A cysteine lay at the heart of the site, on a helix of a Lachnospiraceae HicB family antitoxin from a type II toxin-antitoxin system. Hydrophobic residues lay beside it, with acidic side chains and a strand edge nearby.

Target sequence: MEKGNCYIYPAILTYEPQQEISVVFPDLNCATSGVDEKDAINSARELLECVLCGLKADNEDIPKPTNISDIKLKSNEKAVLIDFKC

Starting antibody Fv: VH: EVQLLESGGGVVQPGGSLRLSCAASGFTFKYSAMNWVRQAPGRGLEWVSAIGGSGGSTYYADSVKGRFTISRDNSKNTLYLQMNSLRAEDTAVYYCAKGKITKVRGYIYIGYFYWGQGTLVTVSS VL: DIVMTQSPLSLPVTPGEPASISCRSSQSPLNELIKINLDWYLQKPGQSPQLLIYLVSNRESGVPDRFSGSGSGTDFTLKISRVEAEDVGVYYCMQADFRLYTFGQGTRLEIK

Folding the sequences together gives this model.
């Protein structure tokens, strides 16, 4: 029986000169980008929905999220929580 | 088995409109991202549009943005493409395609299209 | 904008000989942890495209093992070790991002 759940995953934003902001989900091994922080976070939310729904549709295991406090960040990185509700 | 059947193609004058449909079966339609891809006669493949499983997220190639609208009806397992302000360069076979997401050695694979048979749209005077 | 460039665009091959098709992406990888989602498709005359290779090097079920894919960074290659008559058609690479899919121009493989 499928339950309506809220999925929350940490994502790592990486800032490089003259590049879009990259966003990586360490638990899902997938990435996207945005032209600014707002766009990057919105793109990450859309990617999370796409991946989680697709994994469910194809009966794949959904990885458990890492605790954001356990993520080691480089000087040009920022960690954010990205959520998706069914 | 994934099955995709396009319909709604035909001949139309420049500036006209058509609505394409794609009937889907053999998978959980509401969870799957869906795509339109077109191929002009004698030419290569061109991605046109994508829509997320819920229908909230839509994406378009620059060549069609503002003129085409992708939509879906999950209760009918049907994907749509509303094409307005049609131009001669929109002449093509239009394919409905199902995307797939899976893990390959820990990486998320996105792509892996299953394709329908196509429906022909001809835009001519 | 991402551009996928295939070479050659026309590939006449003697049956039994090898064939090689290259594909280059204009987009550099943003993250070393994530591979570029690069597929190869074959469109046989009069048919819809069919998947041959996914995620650079993974052969789809039912595809003969004479087909192989490789590549890294922005450079990718499809190889056919021994071309057979049923291999004729147009080969496309495609780079996928969940928001945007980009095809190469196609490589027409023909038996000479």
């Amino acid at each position: 029986m499928e339950k309506g759940n809220c999925y929350i995953y940490p994502a790592i934003l990486t800032y490089e000169p003259q590049q879009e902001i990259s966003v990586v989900f360490p638990d899902l091994n997938c990435a996207t980008s945005g032209v600014d922080e707002k766009d990057a976070i919105n793109s990450a939310r859309e990617l999370l929905e796409c991946v989680l729904c697709g994994l469910k549709a194809d009966n794949e295991d959904i990885p458990k999220p890492t605790n954001i406090s356990d993520i080691k960040l480089k000087s040009n990185e920022k960690a954010v929580l990205i959520d998706f509700k069914c | 088995e994934v099955q995709l059947l396009e319909s709604g193609g035909g001949v139309v004058q420049p500036g006209g409109s058509l609505r394409l449909s794609c009937a889907a079966s053999g998978f959980t339609f509401k969870y799957s991202a869906m795509n339109w891809v077109r191929q002009a006669p004698g030419r290569g493949l061109e991605w046109v549009s994508a829509i997320g499983g819920s229908g909230g997220s839509t994406y378009y190639a620059d060549s069609v943005k503002g003129r085409f609208t992708i939509s879906r009806d999950n209760s009918k397992n049907t994907l749509y493409l509303q094409m307005n302000s049609l131009r001669a360069e929109d002449t093509a076979v239009y394919y409905c395609a199902k995307g797939k997401i899976t893990k390959v050695r820990g990486y998320i694979y996105i792509g892996y299209f299953y394709w329908g048979q196509g429906t022909l749209v001809t835009v001519s005077s | 904008d991402i551009v996928m460039t295939q070479s050659p665009l026309s590939l006449p091959v003697t049956p039994g000989e090898p064939a090689s098709i290259s594909c280059r992406s204009s987009q550099s990888p943003l993250n070393e942890l994530i591979k570029i989602n690069l597929d190869w498709y074959l469109q046989k005359p009069g048919q819809s495209p069919q998947l041959l290779i996914y995620l650079v090097s993974n052969r789809e079920s039912g595809v003969p093992d004479r087909f192989s894919g490789s590549g890294s960074g922005t450079d990718f290659t499809l190889k056919i070790s021994r071309v057979e008559a049923e291999d004729v058609g147009v080969y496309y690479c495609m780079q996928a991002d969940f928001r945007l899919y980009t095809f190469g121009q196609g490589t027409r493989l023909e038996i000479k």

Every structure and outcome here was computed, and none was measured in an assay. The prefixes H: and L: mark the binder's heavy and light chains, target residues carry no prefix, and numbering is sequential along each chain. Each candidate was built on, and compared with, the best design so far, called the reference.

The first candidate combined L:isoleucine 34 to glutamine with L:arginine 99 to tyrosine, and the verdict was greatly reduced predicted binding. L:Ile34 had rested against Ala31, and L:Arg99 had hydrogen-bonded to Ser43. The variant could not be placed reliably, so its new contacts were unknown, and neither substitution could be singled out.

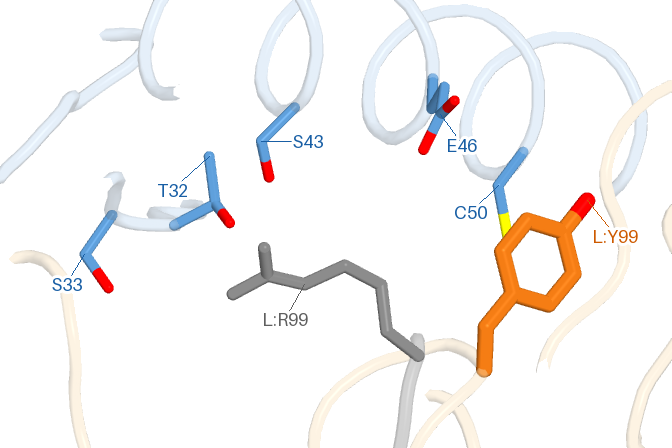
L:arginine 99 to tyrosine, overlaid on the earlier pose, with the old side chain gray, the new one orange, and target residues including Ser43 and Glu46 blue. Each close-up shows one of several predicted models, with close polar atoms joined by dashes; the discussion ignores those that don't recur across predictions.

Changing L:phenylalanine 98 to aspartate seemed to hurt predicted binding badly. The ring had lain across Glu46, Leu47 and the central Cys50, and no trustworthy pose emerged without it. A short carboxylate probably covered this patch poorly and was repelled by Glu46.

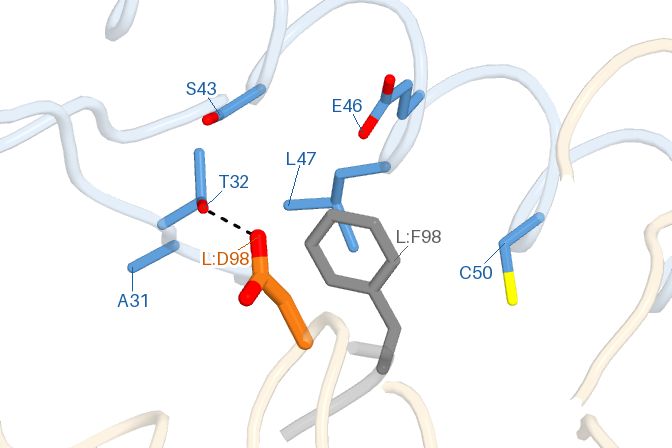
L:phenylalanine 98 to aspartate, beside Glu46, Leu47 and Cys50.

With L:phenylalanine 98 to leucine, the binder was predicted to bind more weakly than the reference. Leucine met the same residues, and L:Leu33 gained contact with Cys30 and Ala31. The contacts did not explain the loss, though a flat ring may have fitted better than a branched chain.

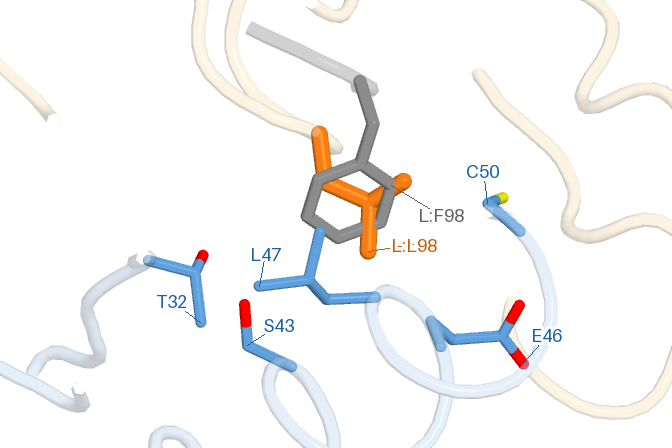
L:phenylalanine 98 to leucine, with Glu46, Leu47 and Cys50.

Next came L:arginine 99 to tyrosine alone; computed affinity decreased. Arginine had donated a hydrogen bond to Ser43, whereas the tyrosine variant's pose was uncertain. A flexible cation plausibly suited this acidic neighbourhood better than a neutral ring.

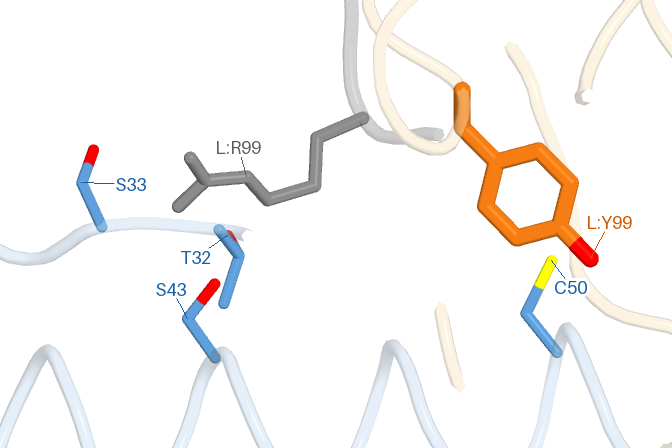
L:arginine 99 to tyrosine, overlaid on the earlier pose near Thr32, Ser33 and Ser43.

The verdict on H:lysine 103 to isoleucine was essentially unchanged predicted binding. Lysine had only grazed Leu55, Glu60, Asp61 and Pro63, while isoleucine settled against Leu55 and Glu60. Closer packing may have been offset by losing a positive charge near the acids. Lysine stayed.

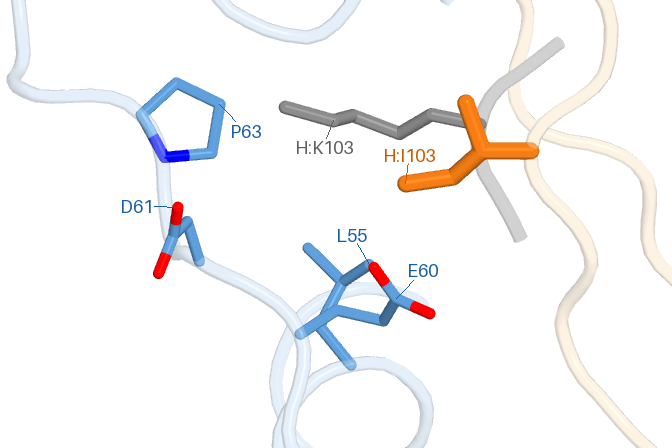
H:lysine 103 to isoleucine, among Leu55, Glu60, Asp61 and Pro63.

Shortening H:isoleucine 101 to valine seemed to do little to modelled binding. Valine still covered Cys50, Val51 and Gly54, which apparently sufficed, although the backbone hydrogen bond to Asp58 was gone. The starting design remained the reference.

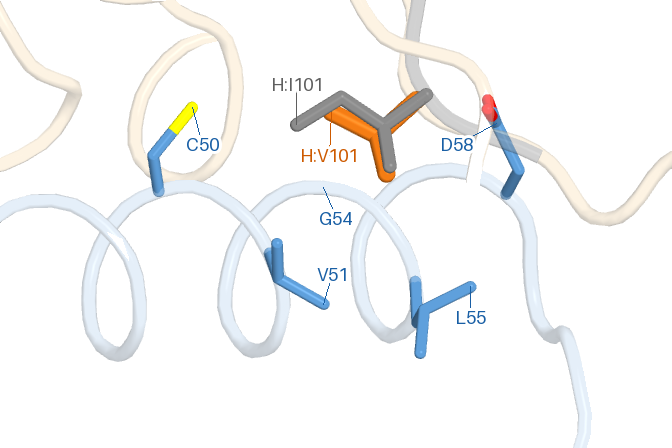
H:isoleucine 101 to valine, with Cys50, Val51, Gly54 and Asp58.

The candidate carrying L:isoleucine 34 to leucine was expected to bind more strongly than the reference. Leucine kept the contact with Ala31 and also reached Thr32. Moving the branch point outward probably let the same hydrophobic volume lie better along the strand. This became the reference.

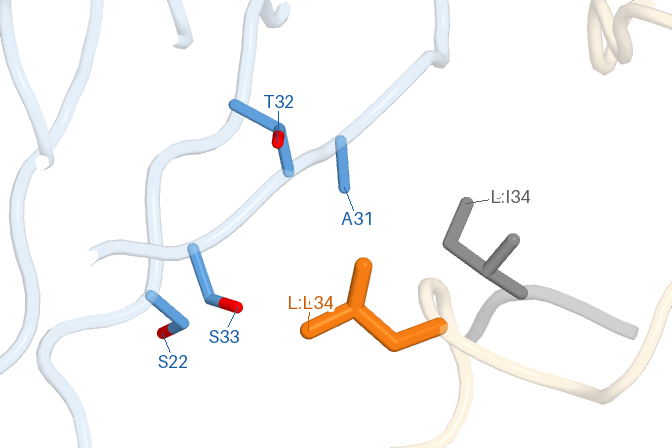
L:isoleucine 34 to leucine near Ser22, Ala31 and Thr32, with the old binder overlaid on the new pose.

For L:leucine 30 to valine, predicted affinity fell. Leucine had merely brushed Gln19, Glu20 and Ser33; valine packed against Glu20 and Ser22, and L:Leu33 picked up Cys30. Across the interface, however, the reference's salt bridge from H:Lys103 to Glu60 disappeared, as did the main-chain hydrogen bond between H:Ile108 and Asn29. The local gain may have come at the expense of the heavy chain's seating.

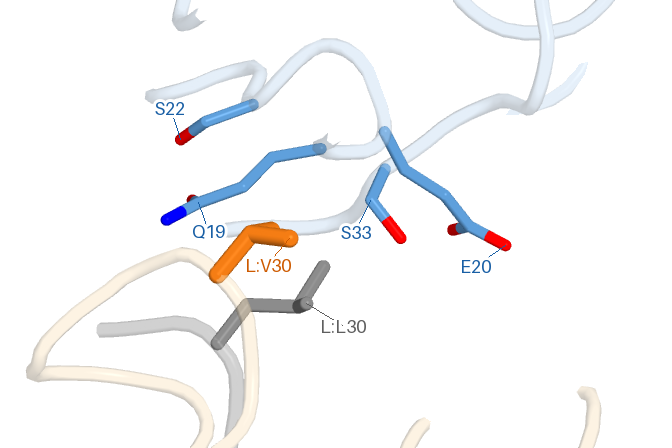
L:leucine 30 to valine, beside Gln19, Glu20, Ser22 and Ser33.

The verdict on H:lysine 103 to arginine was reduced binding in the prediction. Arginine lay against Pro63 instead of pairing with Glu60, and H:Ile108 again lost its backbone bond to Asn29. Since isoleucine had been tolerated earlier, the trouble may have been the bulky guanidinium shifting the loop, as much as the missing salt bridge.

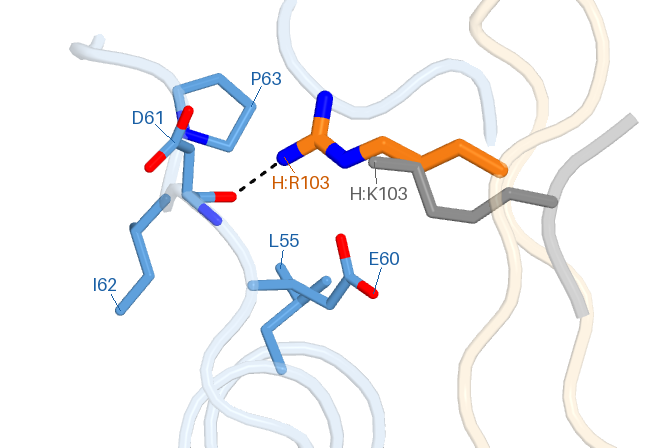
H:lysine 103 to arginine, with Leu55, Glu60 and Pro63.

Pairing H:tyrosine 31 to methionine with H:isoleucine 101 to lysine seemed to hurt computed binding severely. Methionine retained tyrosine's contacts with Cys53, Lys56 and Ala57. Lysine kept those that isoleucine now made with Gly54 and Leu55, and added salt bridges to Asp58 and Glu60. Meanwhile H:Tyr59 lost its hydrogen bond to Glu46, L:Leu33 moved from Val24 to Asn29 and Cys30, and L:Leu30 met Glu16. Forcing a charge against a hydrophobic surface could have cost more than the bridges returned, but the substitutions were not separated.

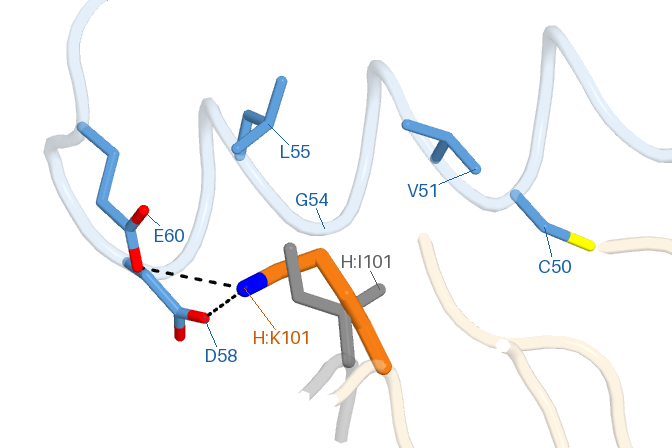
H:isoleucine 101 to lysine, with Gly54, Leu55, Asp58 and Glu60.

With H:tyrosine 107 to histidine, the binder was modelled as binding more weakly than the reference. Tyrosine had leaned on Asn29, which the smaller ring scarcely reached. H:Ile101 recovered its backbone bond to Asp58, apparently without making up the difference.

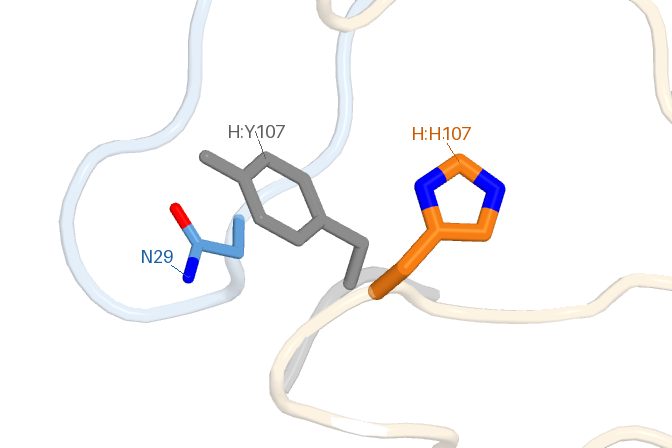
H:tyrosine 107 to histidine, next to Asn29.

Another candidate took H:tyrosine 31 to valine; expected affinity decreased. Valine touched Cys53 and Ala57 but no longer Lys56, probably because it was too short. Also lost were the H:Lys103 salt bridge, the H:Ile108 backbone bond and the packing of L:Leu33 against Val24.

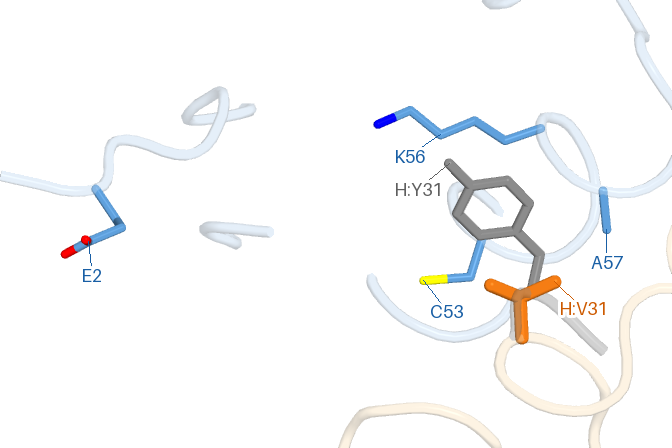
H:tyrosine 31 to valine, with Cys53, Lys56 and Ala57.

The verdict on H:tyrosine 31 to leucine together with H:glycine 53 to alanine was improved predicted binding. Leucine spanned Cys53, Lys56 and Ala57, as tyrosine had. The glycine had only skimmed Glu49, whereas alanine brought a methyl group against the target's Cys53. Snugger nonpolar packing around that cysteine was a plausible cause, though neither substitution could claim the credit alone. Both were carried forward.

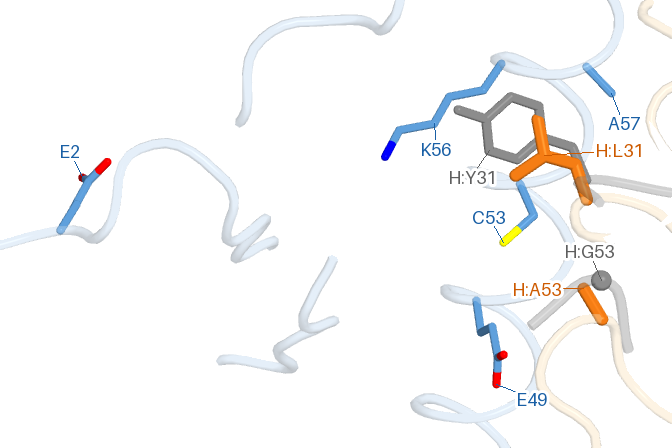
H:tyrosine 31 to leucine and H:glycine 53 to alanine, with the target's Glu49, Cys53, Lys56 and Ala57.

Changing L:phenylalanine 98 to histidine seemed to help predicted binding. Histidine preserved the packing against Glu46 and Leu47 while hydrogen-bonding to the side chain and backbone of Ser43. In the heavy chain, H:Tyr107 regained Asn29, H:Ile110 met Leu47, and H:Ile108 traded Leu28 for Leu55. Unlike aspartate or leucine, imidazole offered both a flat face and polar edges, which likely suited this spot. The candidate became the reference.

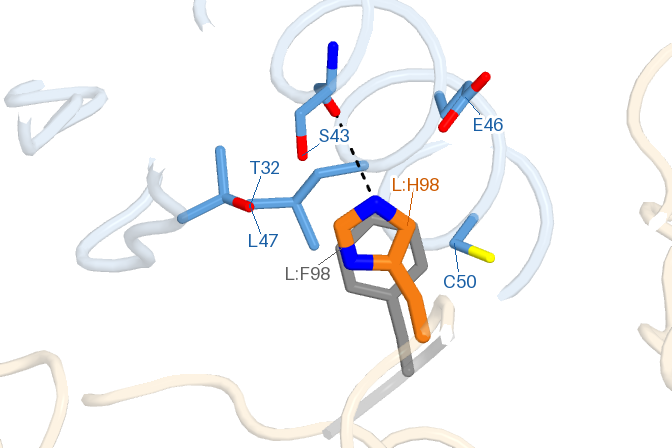
L:phenylalanine 98 to histidine, beside Ser43, Glu46 and Leu47.

The candidate combining H:tyrosine 107 to isoleucine with L:histidine 98 to arginine was predicted to bind far more weakly. Isoleucine hardly reached Asn29. Arginine abandoned Ser43, Glu46 and Leu47 to pack against Ser33, bond to its backbone and pair with Asp39, while L:Arg99 lost its own bridge to that aspartate. H:Ile110 left Leu47 and L:Leu33 left Val24, although H:Ile101 gained Val51 and H:Ile108 gained Leu28. The adjacent arginines may have competed for Asp39, but either lost ring could also have mattered.

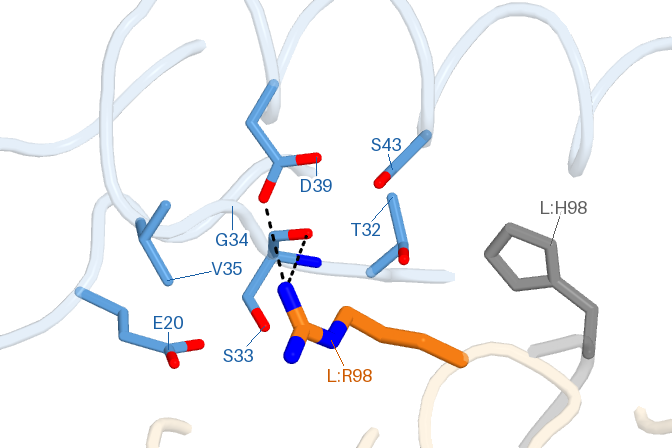
L:histidine 98 to arginine near Ser33, Asp39 and Ser43, with the old binder overlaid on the new pose.

When H:isoleucine 101 to valine was tried on this reference, computed affinity decreased. Isoleucine had covered Gly54 and Leu55; valine sat on Cys50, Val51 and Gly54. H:Lys103 exchanged its salt bridge for contact with Leu55, H:Ile108 lost its backbone bond, and H:Ile110 left Leu47, while L:Arg99 gained a bond to the Ser33 backbone. A previously neutral substitution now carried a cost, perhaps because the loop's newer contacts depended on the larger side chain.

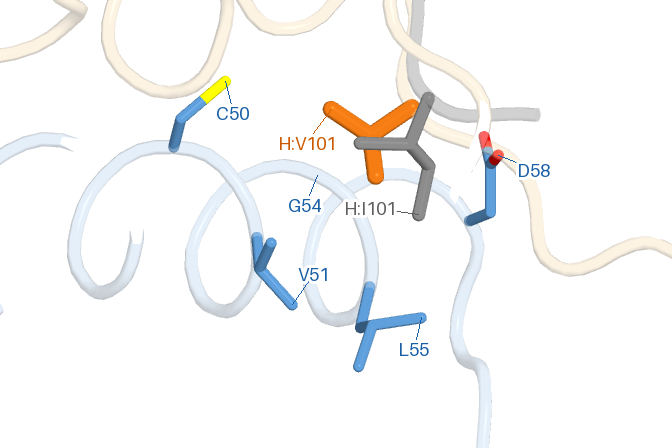
H:isoleucine 101 to valine, with Cys50, Val51, Gly54 and Leu55.

The best design overall carried H:Leu31, H:Ala53, L:Leu34 and L:His98. Its interface was modelled with confidence, and its predicted binding was far better than that of the starting Fv.

Final sequences: VH: EVQLLESGGGVVQPGGSLRLSCAASGFTFKLSAMNWVRQAPGRGLEWVSAIGASGGSTYYADSVKGRFTISRDNSKNTLYLQMNSLRAEDTAVYYCAKGKITKVRGYIYIGYFYWGQGTLVTVSS VL: DIVMTQSPLSLPVTPGEPASISCRSSQSPLNELLKINLDWYLQKPGQSPQLLIYLVSNRESGVPDRFSGSGSGTDFTLKISRVEAEDVGVYYCMQADHRLYTFGQGTRLEIK

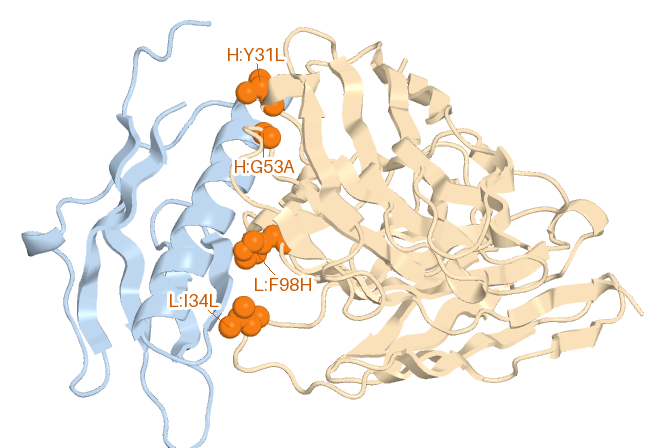
The final complex, with the target pale blue, the binder pale orange, and side chains that differ from the start as orange spheres.

Taken together, the predictions favored nonpolar cover along the helix: H:Leu31 and H:Ala53 around Cys53, H:Ile101 over Gly54 and Leu55, H:Ile108 on Val51 and Leu55, and H:Ile110 on Leu47. They preferred a hydrogen-bonding ring at L:98 beside Ser43, leucine at L:34 against the strand, and tyrosine at H:107 against Asn29. Polar partners surrounded this core, with L:Arg99 meeting Asp39, Ser43 and Glu46, H:Tyr59 meeting Glu46, H:Ser54 meeting Glu49, and H:Lys103 meeting Glu60.

They disfavored giving up the ring at L:98, tyrosine at L:99, arginine at H:103, and valine at H:31, L:30 or, in the later setting, H:101. Lysine at H:101 and arginine at L:98 were suspect despite their new salt bridges, though each was seen only in a pair. Above all, they favored local gains that left the rest of the interface seated, particularly the backbone pairing of H:Ile108 with Asn29.